Side-chain recognition in a minibinder against leucine-responsive regulatory protein

The surface that the binder covered on leucine-responsive regulatory protein consisted mainly of a strand and a neighbouring helix. The strand offered backbone groups for hydrogen bonding, and both elements presented nonpolar side chains bordered by charged ones. All structures and binding effects described here were inferred by computation, and none was observed experimentally.

Target sequence: MAERPDLDAIDRRILAELQADGRMRINELADRVGISHPNCLRRVRALRGSGVIKAIRATIDERALGYEVVSFVTIQLESQNQATLAAFEAAIMPLPWVQQCWRLSGDADFLLKCVSTGVEGMSRQLRQFAALPGVRTIRSLPSLGQSKDGPLPIPAADGTPD

Starting binder, 72 residues: FHTLEDMLEEFKRLVDEGVKEFEVEYKNGDYEVKAKLFPNGAIEVTITGEPPKVDYDIFEEVFRHVFKKFYN

Backbone model:
């Protein structure tokens, strides 16, 4: 795995500000972190270009769009060989209602975050998962609600390990 | 349970009776379905094996019954 770029204290403050307000103008960001406008712009471009800032996106209330249910689904495949894992991953990529897919280190192979418009959607999603190649076990846990969605903590610039 | 529909009816009956926590399971060969209700109204559905085509309509009823009582 390639080593991440060194981030100085200004870079870390920029990351904190942009997590709080991703639409913050460069001028305001520069003022808040105490640097010139051109310097701030260069640093933000570098953070985006290097992939430290992965994306700047709106977060949308799912219920406002009629997505009444968020479900967490674990998938256990019949085999953990690379071809089977890759085939499953490829099969879920075009499914717009799968928001996240995580490879797990436990008994299940994947954890998925899914959205649906209601119970009919949830049932249809189970049917679709059961039809995917290599699926052995599906475990579905509809969410009762999200109580926290906090920002990524930004470690100190001195690199002290956690 | 003799059929998956029988399991569904037992699930609904337990929910209607106010049983706070329970698990029902249907097995037929390598096919297994479990539905578990937790005291806070959370539900867990586990499917193992190759399910019959019609059983997914039954899951809609399970979810709908629980969601009417606990998620709204």
């Amino acid at each position: 795995m390639a080593e991440r770029p060194d981030l100085d204290a200004i870079d870390r403050r920029i990351l904190a500000e942009l997590q709080a307000d991703g639409r913050m103008r460069i001028n305001e960001l520069a003022d808040r972190v105490g640097i010139s406008h051109p310097n701030c712009l260069r640093r933000v471009r570098a953070l985006r270009g290097s992939g430290v800032i992965k994306a700047i996106r709106a977060t949308i209330d799912e219920r406002a769009l009629g997505y009444e249910v968020v479900s967490f689904v674990t998938i256990q495949l019949e085999s953990q060989n690379q071809a089977t894992l890759a085939a499953f991953e490829a099969a879920i990529m075009p499914l717009p209602w799968v928001q996240q897919c995580w490879r797990l280190s436990g008994d299940a192979d994947f954890l998925l975050k899914c959205v649906s418009t209601g119970v009919e959607g949830m049932s249809r999603q189970l049917r679709q998962f059961a039809a995917l190649p290599g699926v052995r076990t599906i475990r579905s846990l509809p969410s009762l609600g999200q109580s926290k969605d906090g920002p990524l903590p930004i470690p100190a610039a001195d690199g002290t390990p956690d | 349970f003799h059929t998956l529909e029988d399991m569904l009816e037992e699930f609904k009956r337990l929910v209607d009776e106010g049983v706070k926590e329970f698990e029902v399971e249907y097995k037929n060969g390598d096919y297994e379905v479990k539905a578990k209700l937790f005291p806070n109204g959370a539900i867990e559905v586990t499917i193992t094996g190759e399910p019959p085509k019609v059983d997914y309509d039954i899951f809609e009823e399970v979810f709908r019954h629980v969601f009417k009582k606990f998620y709204n």

In the starting model, the binder's third strand and the loop after it paired with the target strand at Arg136, Ile138 and Ser140. The binder's second helix laid Phe59, Phe63 and Phe67 against a nonpolar patch that included target Val119, Met122 and Leu126. Each variant was made from the best design so far, the current lead, and compared with it.

Asn40Phe against the starting design was a tie in predicted binding. The binder's loop asparagine had only grazed target Leu144, and the phenylalanine found no lasting contact. The added nonpolar surface apparently went unused, and Asn40 was kept.

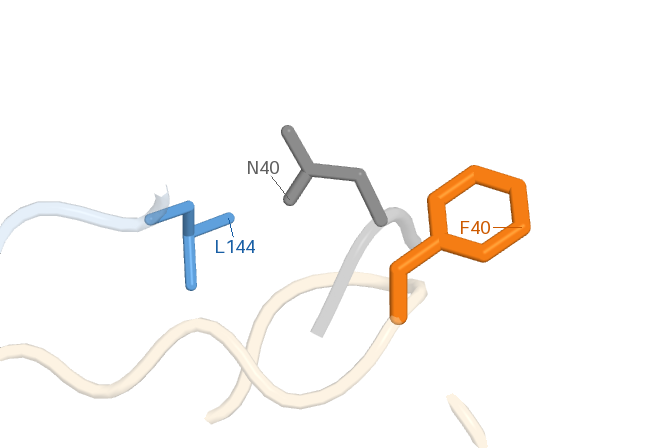
Asn40Phe beside target Leu144, with the old side chain in gray, the new one in orange and the target in blue. These views use one predicted model apiece and draw its polar contacts as dashes; only those that persist from model to model count as bonds in the text.

With Ala42Gly swapped in, the design became a stronger binder in the prediction. Alanine, in the binder's third strand, had rested against target Leu144, whereas glycine scarcely reached it. A diminished contact does not itself explain a gain, although removing the methyl group may have let the chains settle together more comfortably. This variant became the current lead.

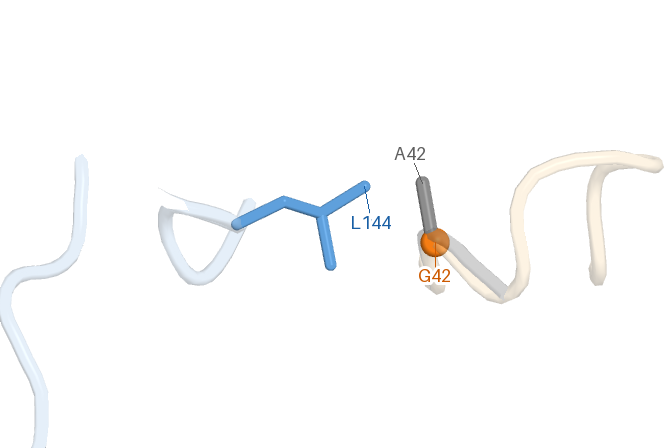
Ala42Gly beside target Leu144.

As a result of Tyr71Met, predicted affinity was neither gained nor lost. The tyrosine, near the binder's C terminus, had lain against target Leu144, and methionine only brushed that residue. The ring's packing therefore seemed to contribute little. The lead retained Tyr71.

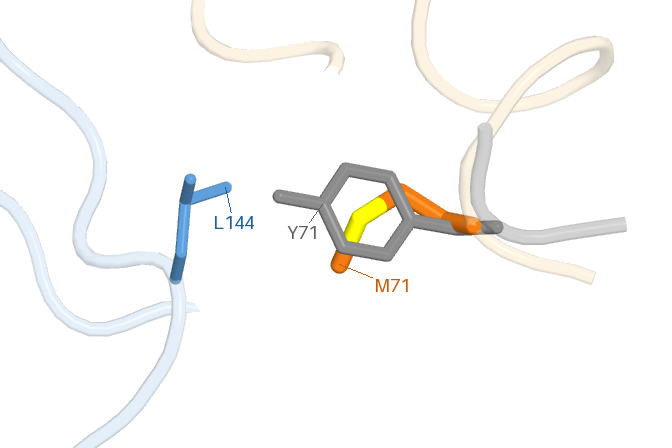
Tyr71Met near target Leu144.

With Glu44Ser, the binder was expected to bind about as tightly as the current lead. The strand glutamate had packed against target Arg139 and Leu141 and formed a salt bridge with the arginine. Serine kept only the leucine contact, while binder Thr46 took up packing against Arg139. That may have compensated, or the bridge may have been worth little, as is common for ion pairs exposed to water. The substitution was not adopted.

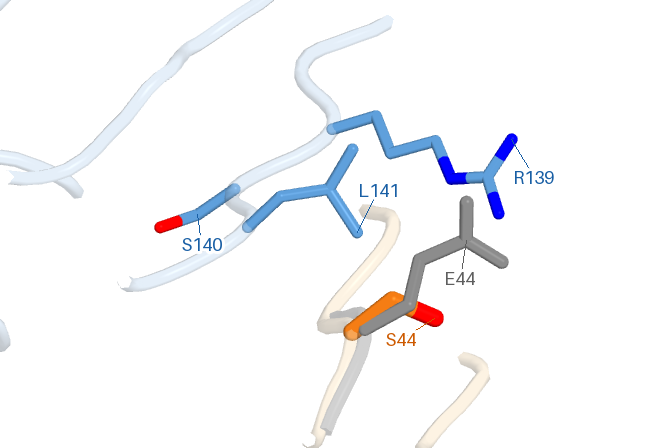
Glu44Ser opposite target Arg139, Ser140 and Leu141.

Between Glu44Asp/Glu60Phe and the current lead, the predicted advantage went to the lead. Aspartate preserved the packing and salt bridge of position 44. On the binder helix, phenylalanine kept contact with target Val119 and Glu120, reached Ser123 and removed a negative charge from beside Glu120. These changes looked harmless, but binder Ile47 lost its contact with target Leu126, suggesting a disturbed fit. Neither substitution could be blamed alone, and both were dropped.

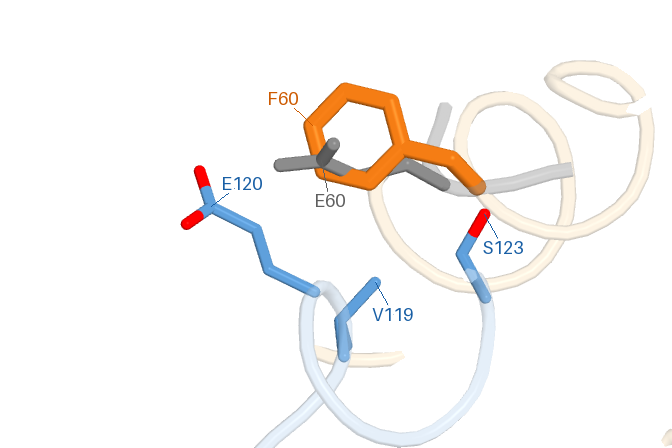
Glu60Phe with target Val119, Glu120 and Ser123.

Introducing Gly42Trp left a weaker binder in the model. Tryptophan packed against target Leu144, which glycine had hardly touched, but binder Ile43 and Phe67 both lost contact with target Pro142. The bulky indole plausibly propped this end of the interface apart. Together with the alanine comparison, this suggested that position 42 favored minimal bulk, and Gly42 stayed.

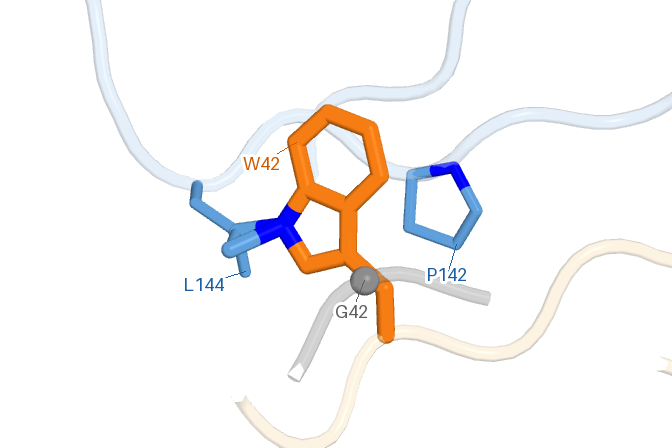
Gly42Trp with target Pro142 and Leu144.

Through Glu44Val/Pro52Glu, predicted affinity was gained. Valine gave up the salt bridge but still lay against target Arg139 and Leu141, and its branched side chain is generally well suited to a strand. In the binder loop, Glu52 lightly touched target Ala130, where proline had made no steady contact. Binder Pro51 now packed against target Val135 and Ile138, and binder Thr46 against Arg139, although the hydrogen bond from binder Thr48 to target Thr137 disappeared. Better seating of the loop was a plausible cause, but neither substitution was tested alone. Both entered the current lead.

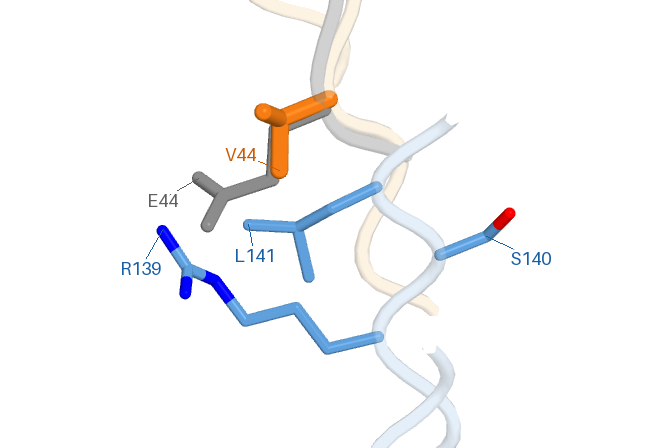
Glu44Val opposite target Arg139, Ser140 and Leu141.

With Val44Gln/Val45Ala, binding was expected to remain about as tight. Glutamine covered target Arg139 and Leu141 as valine had. Alanine preserved the hydrogen bond from position 45 to target Ser140, a link between backbones that requires no particular side chain, and binder Glu60 gained packing against target Ser123. The strand appeared tolerant here, and the lead kept both valines.

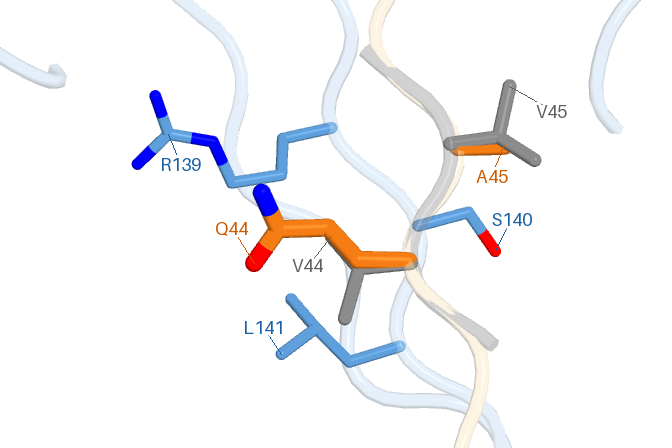
Val44Gln/Val45Ala along target Arg139, Ser140 and Leu141.

Gly49His/Pro51Met against the current lead gave a large predicted advantage to the lead. Histidine retained the backbone hydrogen bond to target Arg136 and added packing there. Methionine kept proline's contacts with target Ala130, Val135 and Ile138 and extended to Arg136 and Thr137, while binder Ile43 lost contact with target Pro142. The broader local contact did not explain the decline. Glycine permits unusual backbone angles and proline restricts motion, so replacing either or both may have compromised the loop's shape. The pair was rejected.

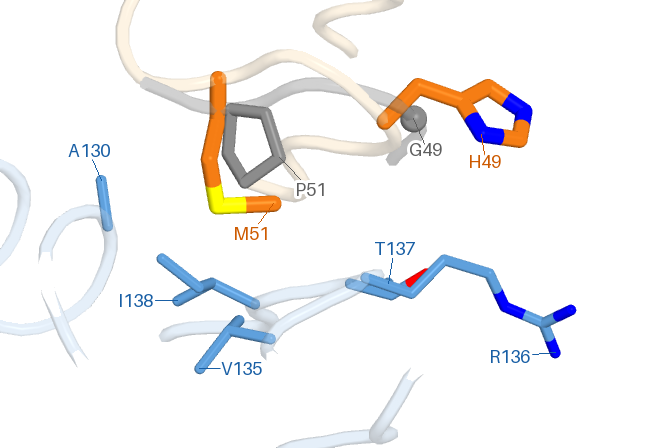
Gly49His/Pro51Met with target Ala130, Val135, Arg136, Thr137 and Ile138.

Once Phe63Val was swapped in, the design was predicted to be a weaker binder. From the binder helix, the ring had spanned target Val119, Met122 and Leu126, whereas valine reached only Val119. Binder Ile43 also parted from target Pro142, and binder Glu60 exchanged its Val119 contact and a backbone hydrogen bond with target Ser123 for packing against that serine. Valine was probably too small to cover the patch, and Phe63 was retained.

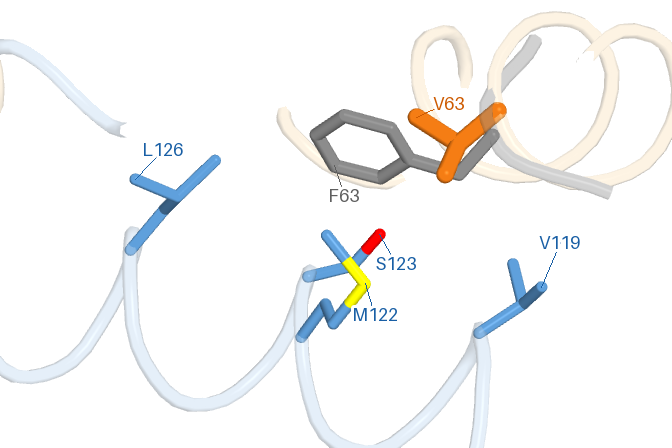
Phe63Val facing target Val119, Met122, Ser123 and Leu126.

As a result of Phe59Ile, computed affinity rose. Neither side chain engaged the target closely: phenylalanine in the current lead skimmed Ser123, and isoleucine skimmed Leu126. Nearby, binder Phe63 gained contact with target Pro142, and binder Glu60 packed against Ser123, with a new hydrogen bond to it replacing the backbone one. A salt bridge between binder Asp57 and target Arg127 was lost. The benefit was probably indirect, with the smaller residue allowing the helix to settle differently. Ile59 joined the current lead.

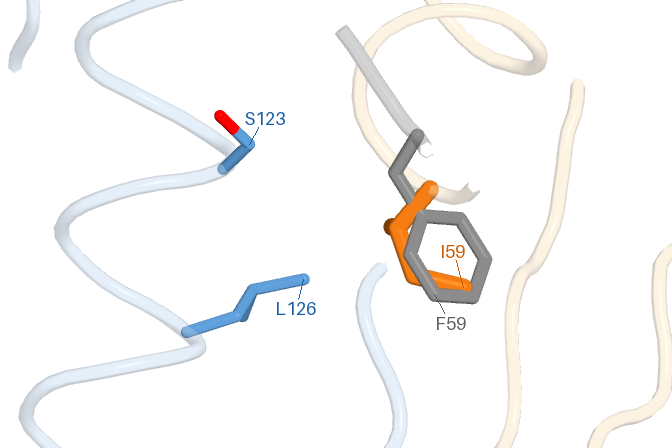
Phe59Ile near target Ser123 and Leu126.

With Phe63Val on this new background, the binder was expected to bind less tightly. Valine touched target Val119 and Met122 but lacked the ring's reach to Leu126 and Pro142. Binder Phe67 also lost contact with Met122, and binder Arg64 lost its salt bridge to target Glu120. The same outcome on both backgrounds supported a need for a large nonpolar side chain, and Phe63 remained.

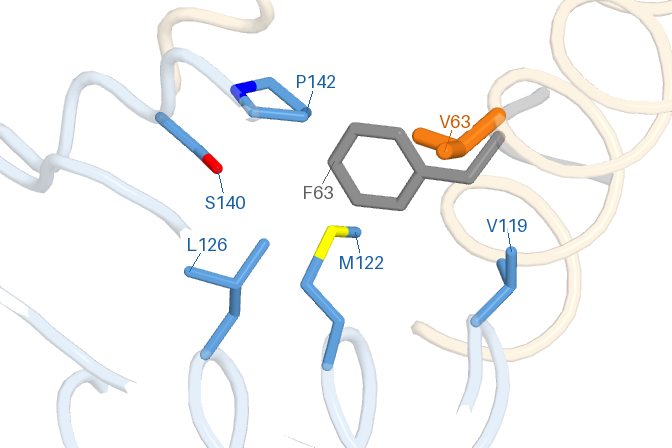
Phe63Val among target Val119, Met122, Leu126, Ser140 and Pro142.

Arg64Ile and the current lead were evenly matched in predicted binding. Isoleucine preserved this helix position's packing against target Val119 but could not form the salt bridge with Glu120. Contacts of binder Asn40 with target Leu144 and of binder Glu60 with Val119 also lapsed. The ion pair seemed dispensable, but the change offered no gain and Arg64 was kept.

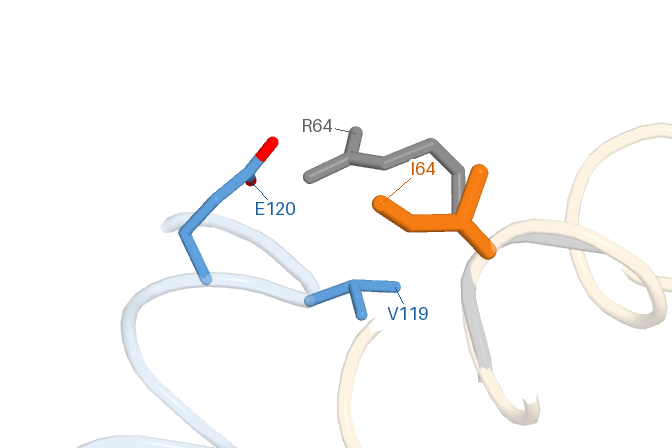
Arg64Ile beside target Val119 and Glu120.

Swapping in Ile43Val/Val44Glu gave a design modelled to bind much like the current lead. The shorter Val43 still reached target Pro142. Glutamate maintained the packing against target Arg139 and Leu141 and restored the salt bridge, while binder Thr46 lost its contact with Arg139. The bridge again brought no evident net benefit, and neither substitution was carried forward.

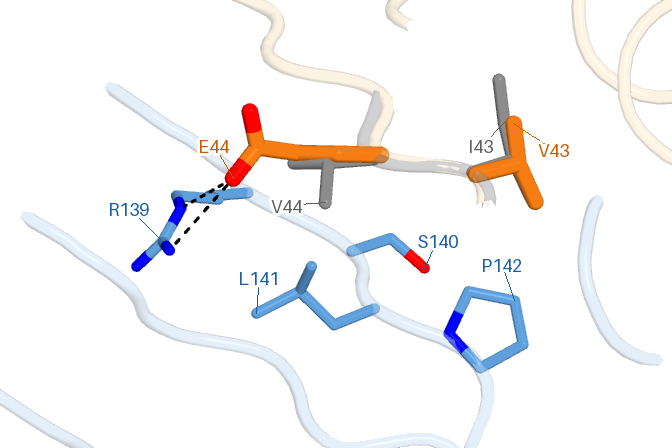
Ile43Val/Val44Glu along target Arg139, Ser140, Leu141 and Pro142.

Asn40Phe, applied to the current lead, brought neither a gain nor a loss of predicted affinity. Here the asparagine packed against target Leu144, yet phenylalanine again made no persistent contact. Giving up that packing appeared to cost little, and the lead was unchanged.

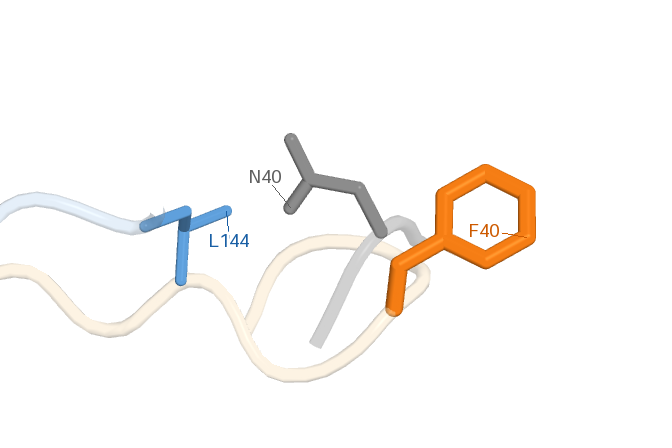
Asn40Phe near target Leu144.

With Phe67Ile, the binder was expected to hold the target about as tightly. Isoleucine kept the helix's contacts with target Val119 and Met122 but relinquished those with Val69 and Pro142. A smaller hydrophobic residue seemed sufficient here, perhaps because the contacts it preserved mattered most. Phe67 stayed in place.

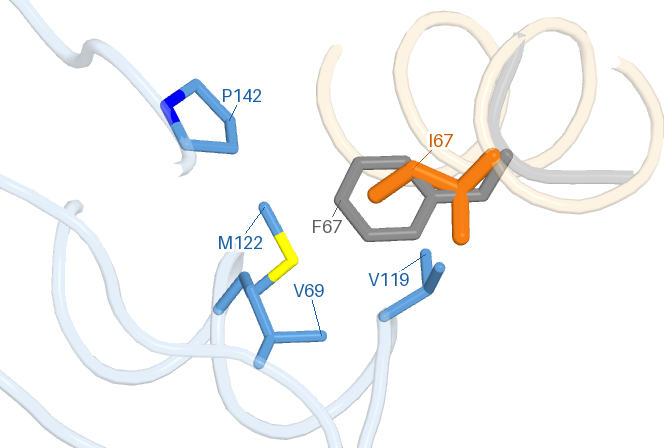
Phe67Ile with target Val69, Val119, Met122 and Pro142.

The best design overall carried Ala42Gly/Glu44Val/Pro52Glu/Phe59Ile. It was predicted to bind far better than the starting design, and its interface was modelled with confidence.

Final binder sequence: FHTLEDMLEEFKRLVDEGVKEFEVEYKNGDYEVKAKLFPNGGIVVTITGEPEKVDYDIIEEVFRHVFKKFYN

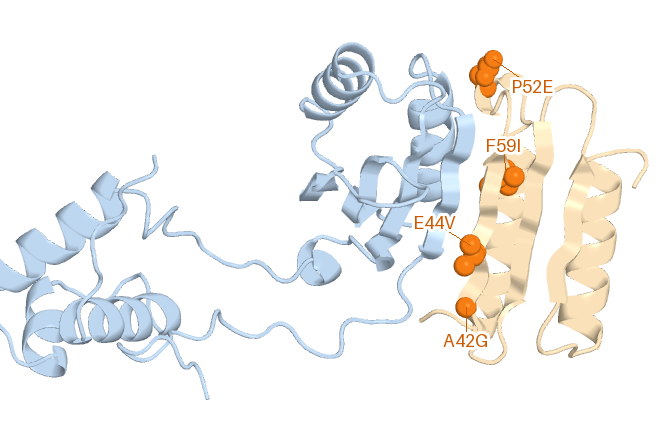
The final complex, with the target in pale blue, the binder in pale orange and the side chains that differ from the start as orange spheres.

The predictions favored a binder that paired its backbone at positions 45, 47 and 49 with target Ser140, Ile138 and Arg136 while covering the adjacent hydrophobic patch with a helix. On that helix, the clearest preference was for a large nonpolar residue at 63, where phenylalanine spanned target Val119, Met122, Leu126 and Pro142. Isoleucine was preferred to phenylalanine at 59, and either served at 67. Along the binder strand and loop, the favored arrangement was glycine at 42, Val44 together with Glu52, and retention of Gly49 and Pro51, although position 44 accepted several side chains that reached target Leu141.

The changes to avoid, according to the models, were bulk at binder position 42, shrinking 63 to valine, Glu44Asp/Glu60Phe and especially Gly49His/Pro51Met. Salt bridges to target Arg139 and Glu120 appeared optional, and larger side chains that added local contacts did not help when packing elsewhere was lost.